User: A leucine in a loop beside a helical face stands out at this site, on an HNH endonuclease signature motif containing protein from Paenibacillaceae. The binder is a nanobody.

Target: MVKRDRNKYYDENRRNKKAAAFYHSKEWISIRLTAMIRDNYLCQNCLDVKRFVNADVVDHTLPISLRWDLRLTLNNLRSLCHACHNAKTAEDKRRYE

Starting nanobody: QVQLQESGGGLVQPGGSLRLSCAASGSTFNILSMGWYRQDPGKGRELVALIFDSGITNYAGSVKGRFTISRDNAKNTVYLEMSSLKPEDTAVYYCNAVKLGSPTSAEAFWGQGTQVTVSS

In silico complex, binder last:
Amino acid sequence: MVKRDRNKYYDENRRNKKAAAFYHSKEWISIRLTAMIRDNYLCQNCLDVKRFVNADVVDHTLPISLRWDLRLTLNNLRSLCHACHNAKTAEDKRRYE
Amino acid sequence: QVQLQESGGGLVQPGGSLRLSCAASGSTFNILSMGWYRQDPGKGRELVALIFDSGITNYAGSVKGRFTISRDNAKNTVYLEMSSLKPEDTAVYYCNAVKLGSPTSAEAFWGQGTQVTVSS
Repeated sequence: MVKRDRNKYYDENRRNKKAAAFYHSKEWISIRLTAMIRDNYLCQNCLDVKRFVNADVVDHTLPISLRWDLRLTLNNLRSLCHACHNAKTAEDKRRYE
Repeated sequence: QVQLQESGGGLVQPGGSLRLSCAASGSTFNILSMGWYRQDPGKGRELVALIFDSGITNYAGSVKGRFTISRDNAKNTVYLEMSSLKPEDTAVYYCNAVKLGSPTSAEAFWGQGTQVTVSS
């Protein structure tokens, strides 16, 4: 019990550090701007319902914790406002956890 | 600043091929990626292909398997080899470069565009 819990803690911490390093990388800075330009700086979920709302973040459709290989794949990137991103984050937890 | 010069556009028949080139000049230090966009009149701009200085590439689904992007980092030049061209590929093609502006931000630069027309 204790040993298993400690291993889960170290694995989660290592993944968090890997993700943080990625989001500070030159590659991320570049592809984030590219995705925003592609998306006309608009939240794509709001645009789907004919609302024009500025995007705040670029979201990985398949989270990088599931598909690290798709972290720099534009088809896996989508510009969202904070509200849509928060909703998507909650749905990801239900779908993949 | 970064200046981008495109070449290689033109008129071709369906099924034909073209090679676009784009050379970056000026302040080319810290160019992180280069790519191609295309735009028809009255339509939105579409990302066609992207290449990082590392060689990692991205393609629009509509061109995957037909177009190939490549980069000569020493010349700061990007190429788009277009094959099996379709009338739907007709557009103005714009070269794009993304340069690191600060440790946390990037800036995009654009060419003036080159016309590609696929028509019988």

How do they meet?

Expert: That leucine, target Leu74, lies against nanobody Leu47, Leu50 and Asn58, while CDR1 and CDR3 meet the helix. Numbering is sequential along each chain, without an antibody scheme. Every structure and outcome here is a computed prediction, untested by experiment.

User: What about p.Ser33Arg + p.Thr104Val? In the nanobody, Ser33 hydrogen-bonds to target Ser30, and Thr104 grazes target Ile29.

Expert: The pair is computed to be strongly unfavorable, with no reliable pose. Arginine may crowd the helix, but neither substitution is isolated.

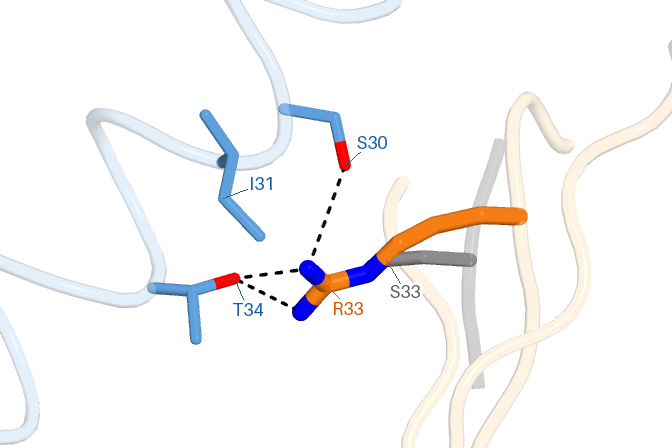
The p.Ser33Arg substitution near Ser30, Ile31 and Thr34, with the old side chain gray, the new one orange and target residues blue. Here and below, any dashes link polar atoms that lie close in one sampled model; the text counts only contacts that most of the models share.

User: And p.Asn58Trp? This CDR2 asparagine hydrogen-bonds to the backbone of target Leu72 and Leu74 and contacts Thr73 and Leu74.

Expert: It is computed to be favorable and becomes the working design. Trp58 rests on target Leu74 and hydrogen-bonds to Asn75. Other contacts rearrange, with nanobody Ala106 reaching target Ile29 and Leu33, so the benefit may extend beyond the ring.

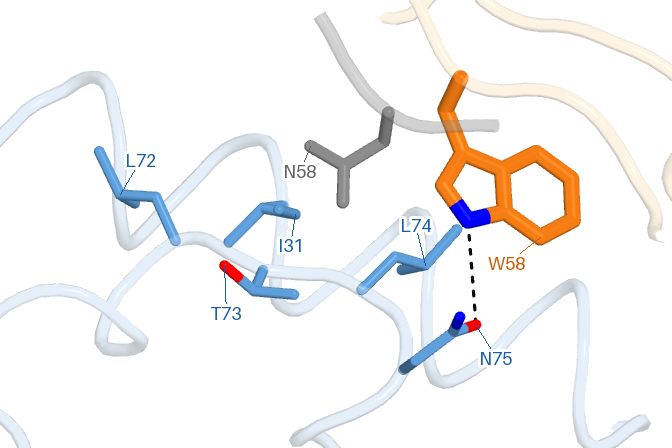
The p.Asn58Trp substitution beside target Leu72, Leu74 and Asn75.

User: Ala108 in CDR3 brushes target Leu33 and Ile37. What does p.Ala108Arg do?

Expert: This candidate is computed to be strongly unfavorable and yields no trustworthy complex. A long, charged side chain probably suits that hydrophobic patch poorly.

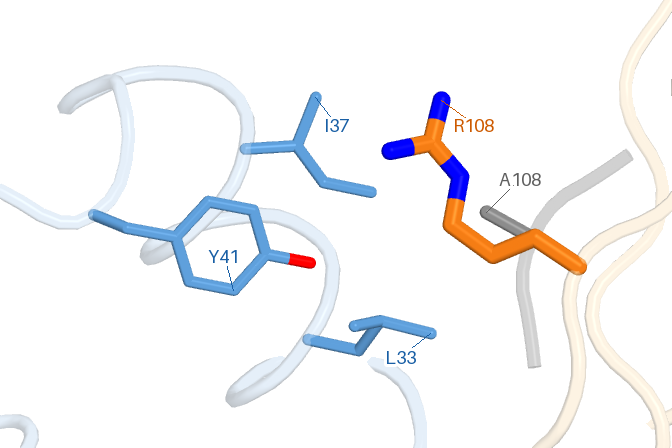
The p.Ala108Arg substitution with target Leu33, Ile37 and Tyr41.

User: How about p.Phe52Val + p.Thr104Ala? Phe52 in CDR2 rests on target Ile31, and Thr104 skims Ile29.

Expert: Together they are computed to be very unfavorable, leaving the pose uncertain. Losing the aromatic surface is a plausible cause, though the second substitution may contribute.

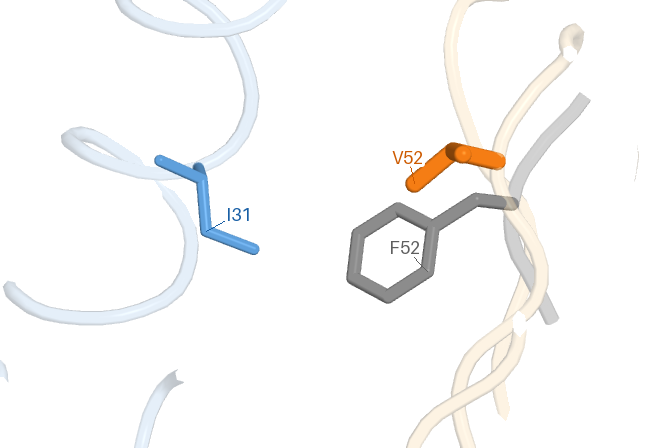
The p.Phe52Val substitution beside target Ile31.

User: Take p.Pro103Leu + p.Glu107Gly in CDR3. Pro103 lightly touches target His24 and Ile29, and Glu107 grazes Leu33.

Expert: The effect is computed to be strongly unfavorable. Leu103 finds no stable contact, Gly107 still grazes target Leu33, and nanobody Trp58 loses its hydrogen bond. Removing proline and adding glycine could both loosen the loop.

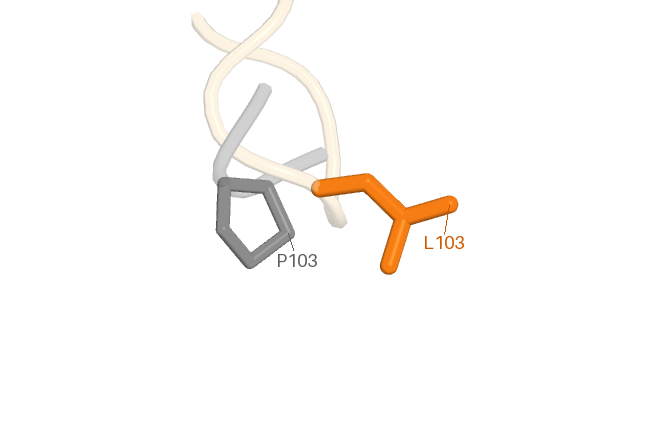
The p.Pro103Leu substitution, with the old binder overlaid on the new pose and no target residue close enough to draw.

User: What if the same lightly touching proline changes alone, as p.Pro103Trp?

Expert: That too is computed to be strongly unfavorable. Trp103 holds no lasting contact, and nanobody Leu47, Leu50 and Trp58 each lose an interaction. This suggests proline matters by shaping CDR3.

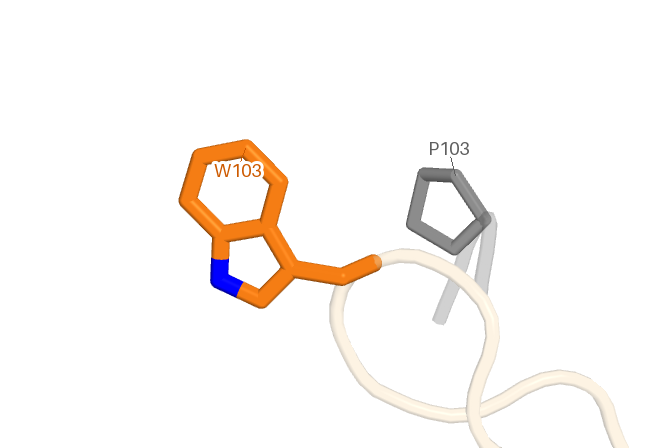
The p.Pro103Trp substitution, with no target residue close enough to draw.

User: Consider p.Ser33Ile + p.Ala108Pro. Ser33 now just brushes target Ser30 and Thr34, as Ala108 does Leu33 and Ile37.

Expert: Computed to be favorable, this pair joins Trp58 in the working design. Ile33 packs against target Ser30 and Ile31, and Pro108 against Leu33 and Ile37. Compact nonpolar side chains seem to fill both gaps, although the credit cannot be divided.

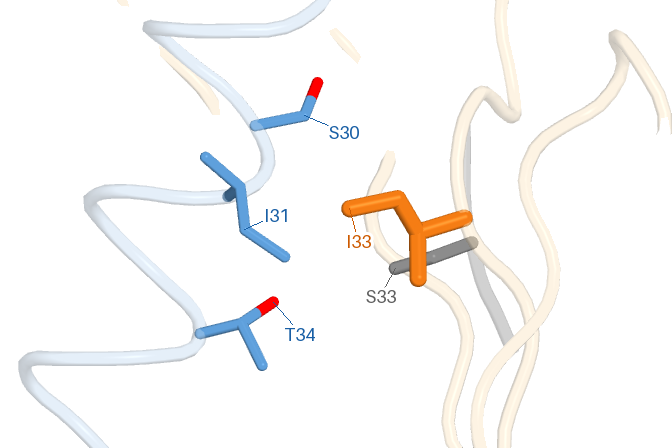
The p.Ser33Ile substitution with target Ser30, Ile31 and Thr34.

User: Leu32 in CDR1 leans on target Lys26 and Ser30. How does p.Leu32Ser fare?

Expert: It is computed to be neutral and is not kept. Ser32 hydrogen-bonds to target Ser30, and nanobody Asp53 gains a salt bridge with target Lys26, perhaps offsetting the lost packing.

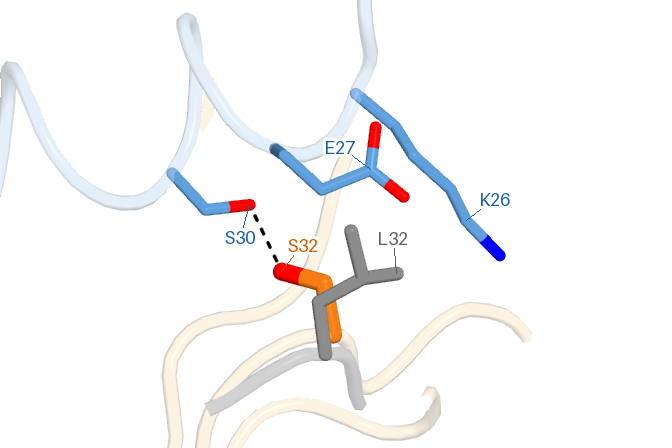
The p.Leu32Ser substitution near target Lys26, Glu27 and Ser30.

User: And p.Trp58Asn, replacing the ring that lies on target Leu74 and bonds to Asn75?

Expert: The reversal is computed to be favorable, so the working design takes asparagine again. It recovers the backbone hydrogen bonds to target Leu72 and Leu74. The opposite swap won before Ile33 and Pro108 arrived, so the preference apparently depends on the surrounding interface.

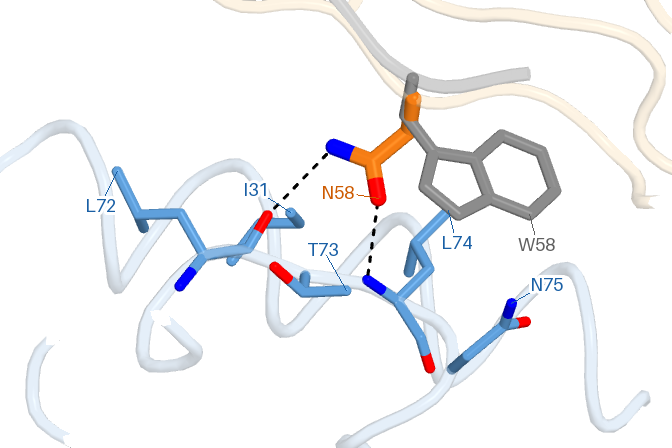
The p.Trp58Asn substitution beside target Leu72, Leu74 and Asn75.

User: What of p.Ser105Ala, where the CDR3 serine skims target Ile29?

Expert: The change is computed to be neutral, and serine stays. Alanine makes the same faint contact, suggesting the hydroxyl contributes little.

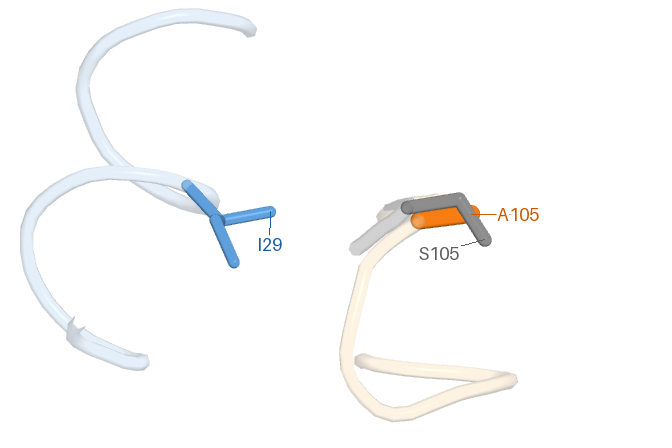
The p.Ser105Ala substitution near target Ile29.

User: How about p.Phe52Tyr + p.Asn58Asp? Phe52 now contacts target Glu27, Ile31 and Leu72, while Asn58 bonds to the loop backbone.

Expert: The combination is computed to be strongly unfavorable. Tyr52 keeps only target Ile31, and Asp58 only the bond to Leu74. Aspartate lacks asparagine's side-chain hydrogen donor, and tyrosine's hydroxyl may fit poorly; either could be responsible.

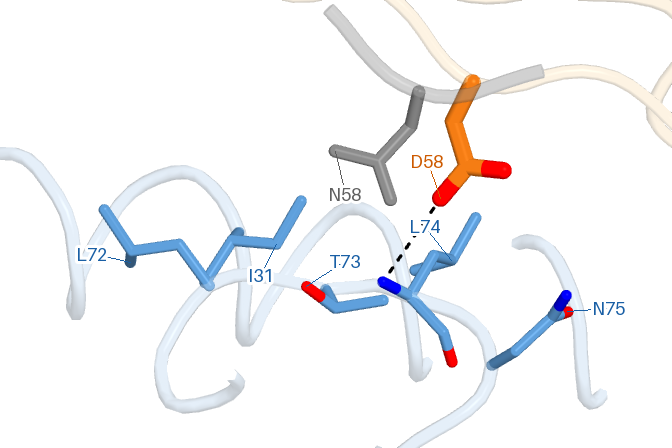
The p.Asn58Asp substitution with target Leu72, Thr73 and Leu74.

User: Glu107 only grazes target Leu33. What happens with p.Glu107Gln?

Expert: It is computed to make no real difference and is left out. Glutamine grazes the same residue, so the charge seems unimportant.

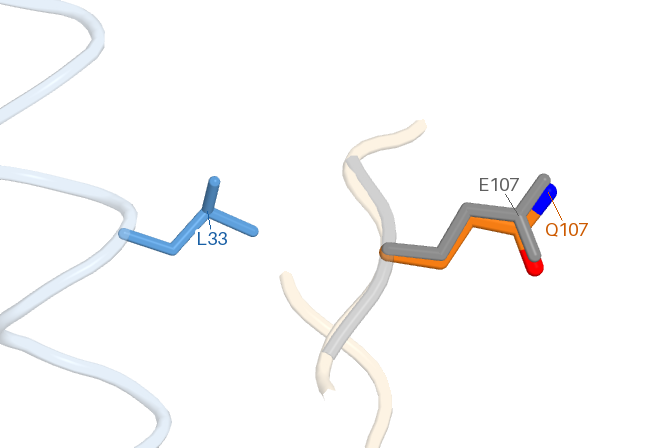
The p.Glu107Gln substitution near target Leu33.

User: And p.Phe52Asp, replacing the ring against target Glu27, Ile31 and Leu72?

Expert: This is computed to be strongly unfavorable, without a dependable pose. Aspartate removes hydrophobic cover and would put a negative charge near target Glu27, both likely costs.

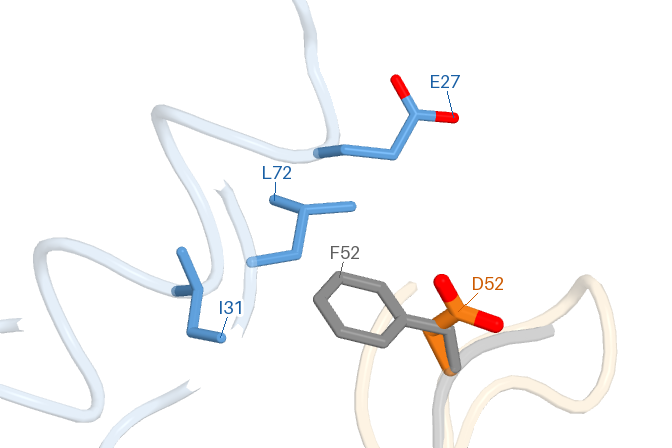
The p.Phe52Asp variant overlaid on the earlier pose, with target Glu27, Ile31 and Leu72.

User: Take p.Ile33Ser + p.Asn58Tyr. Ile33 sits against target Ser30 and Ile31, and Asn58 holds the backbone of Leu72 and Leu74.

Expert: Jointly they are computed to be very unfavorable. Ser33 hardly reaches the helix, and Tyr58 touches target Leu74 without the hydrogen bonds. Nanobody Leu47 and Leu50 also lose that leucine, so the cost may be spread over both patches.

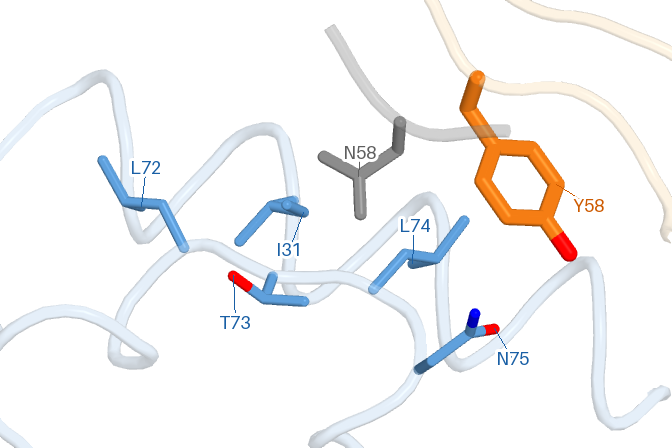
The p.Asn58Tyr substitution beside target Leu72, Thr73 and Leu74.

User: What about p.Leu32Met + p.Leu50Tyr? Leu32 contacts target Lys26 and Ser30, and Leu50 in CDR2 meets Leu74.

Expert: The candidate is computed to be strongly unfavorable. Met32 keeps leucine's contacts, while Tyr50 reaches target Ile31 and Leu74 and bonds to the latter's backbone. However, the pose shifts and nanobody Asn58 loses its hold on the loop, possibly displaced by tyrosine.

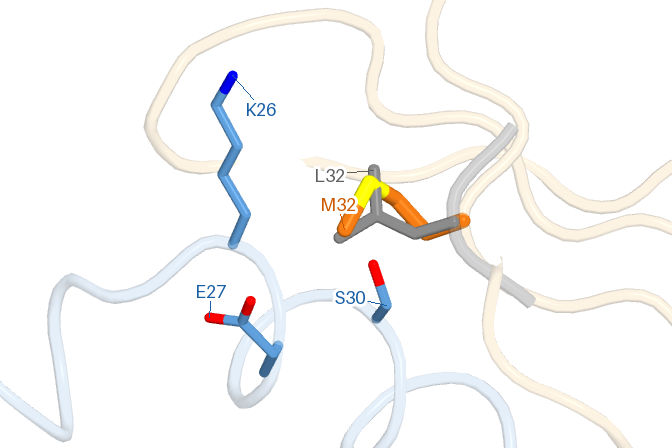
The p.Leu32Met substitution near target Lys26, Glu27 and Ser30.

User: And p.Leu50Tyr alone, at that contact with target Leu74?

Expert: Alone it is also computed to be strongly unfavorable, with no convincing pose. Tyrosine is thus enough to do the damage, probably through its bulk.

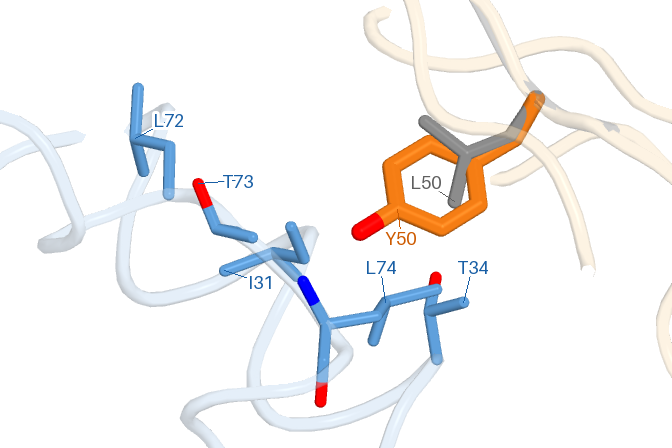
The p.Leu50Tyr variant overlaid on the earlier pose, with target Ile31, Thr34 and Leu74.

User: Thr104 brushes target Ile29 and Arg32. What does p.Thr104Arg do?

Expert: The result is computed to be neutral, so threonine remains. Arg104 hydrogen-bonds to target His24 and packs against His24 and Ile29. These contacts do not explain the lack of gain.

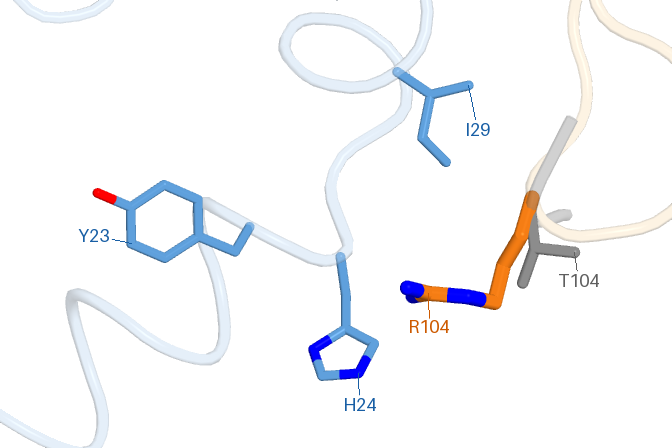
The p.Thr104Arg substitution with target Tyr23, His24 and Ile29.

User: Which design comes out best?

Expert: The one carrying p.Ser33Ile + p.Ala108Pro, with Asn58 restored. It is computed to be far more favorable than the start, and its interface is confidently modelled.

Final nanobody: QVQLQESGGGLVQPGGSLRLSCAASGSTFNILIMGWYRQDPGKGRELVALIFDSGITNYAGSVKGRFTISRDNAKNTVYLEMSSLKPEDTAVYYCNAVKLGSPTSAEPFWGQGTQVTVSS

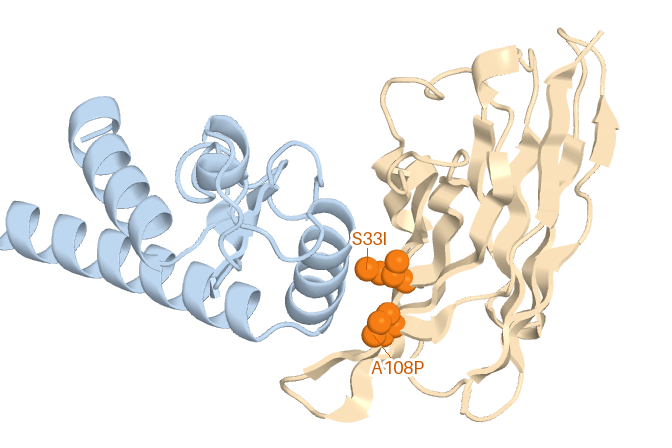
The final complex, with the target pale blue, the binder pale orange and side chains that differ from the start as orange spheres.

User: What does this target want from a binder?

Expert: The predictions favor close nonpolar packing along the helix: nanobody Ile33 and Phe52 on target Ile31, and Pro108, supported by framework Tyr37 and Trp110, on the Leu33 and Ile37 patch. At target Leu74 they favor leucine at nanobody position 50 and, in this final setting, Asn58 bonding to the loop backbone. Pro103 seems worth keeping for loop shape, while positions 32, 104, 105 and 107 each tolerate a substitution without gain. They disfavor arginine at 108, aspartate at 52, tyrosine at 50 and tryptophan at 103.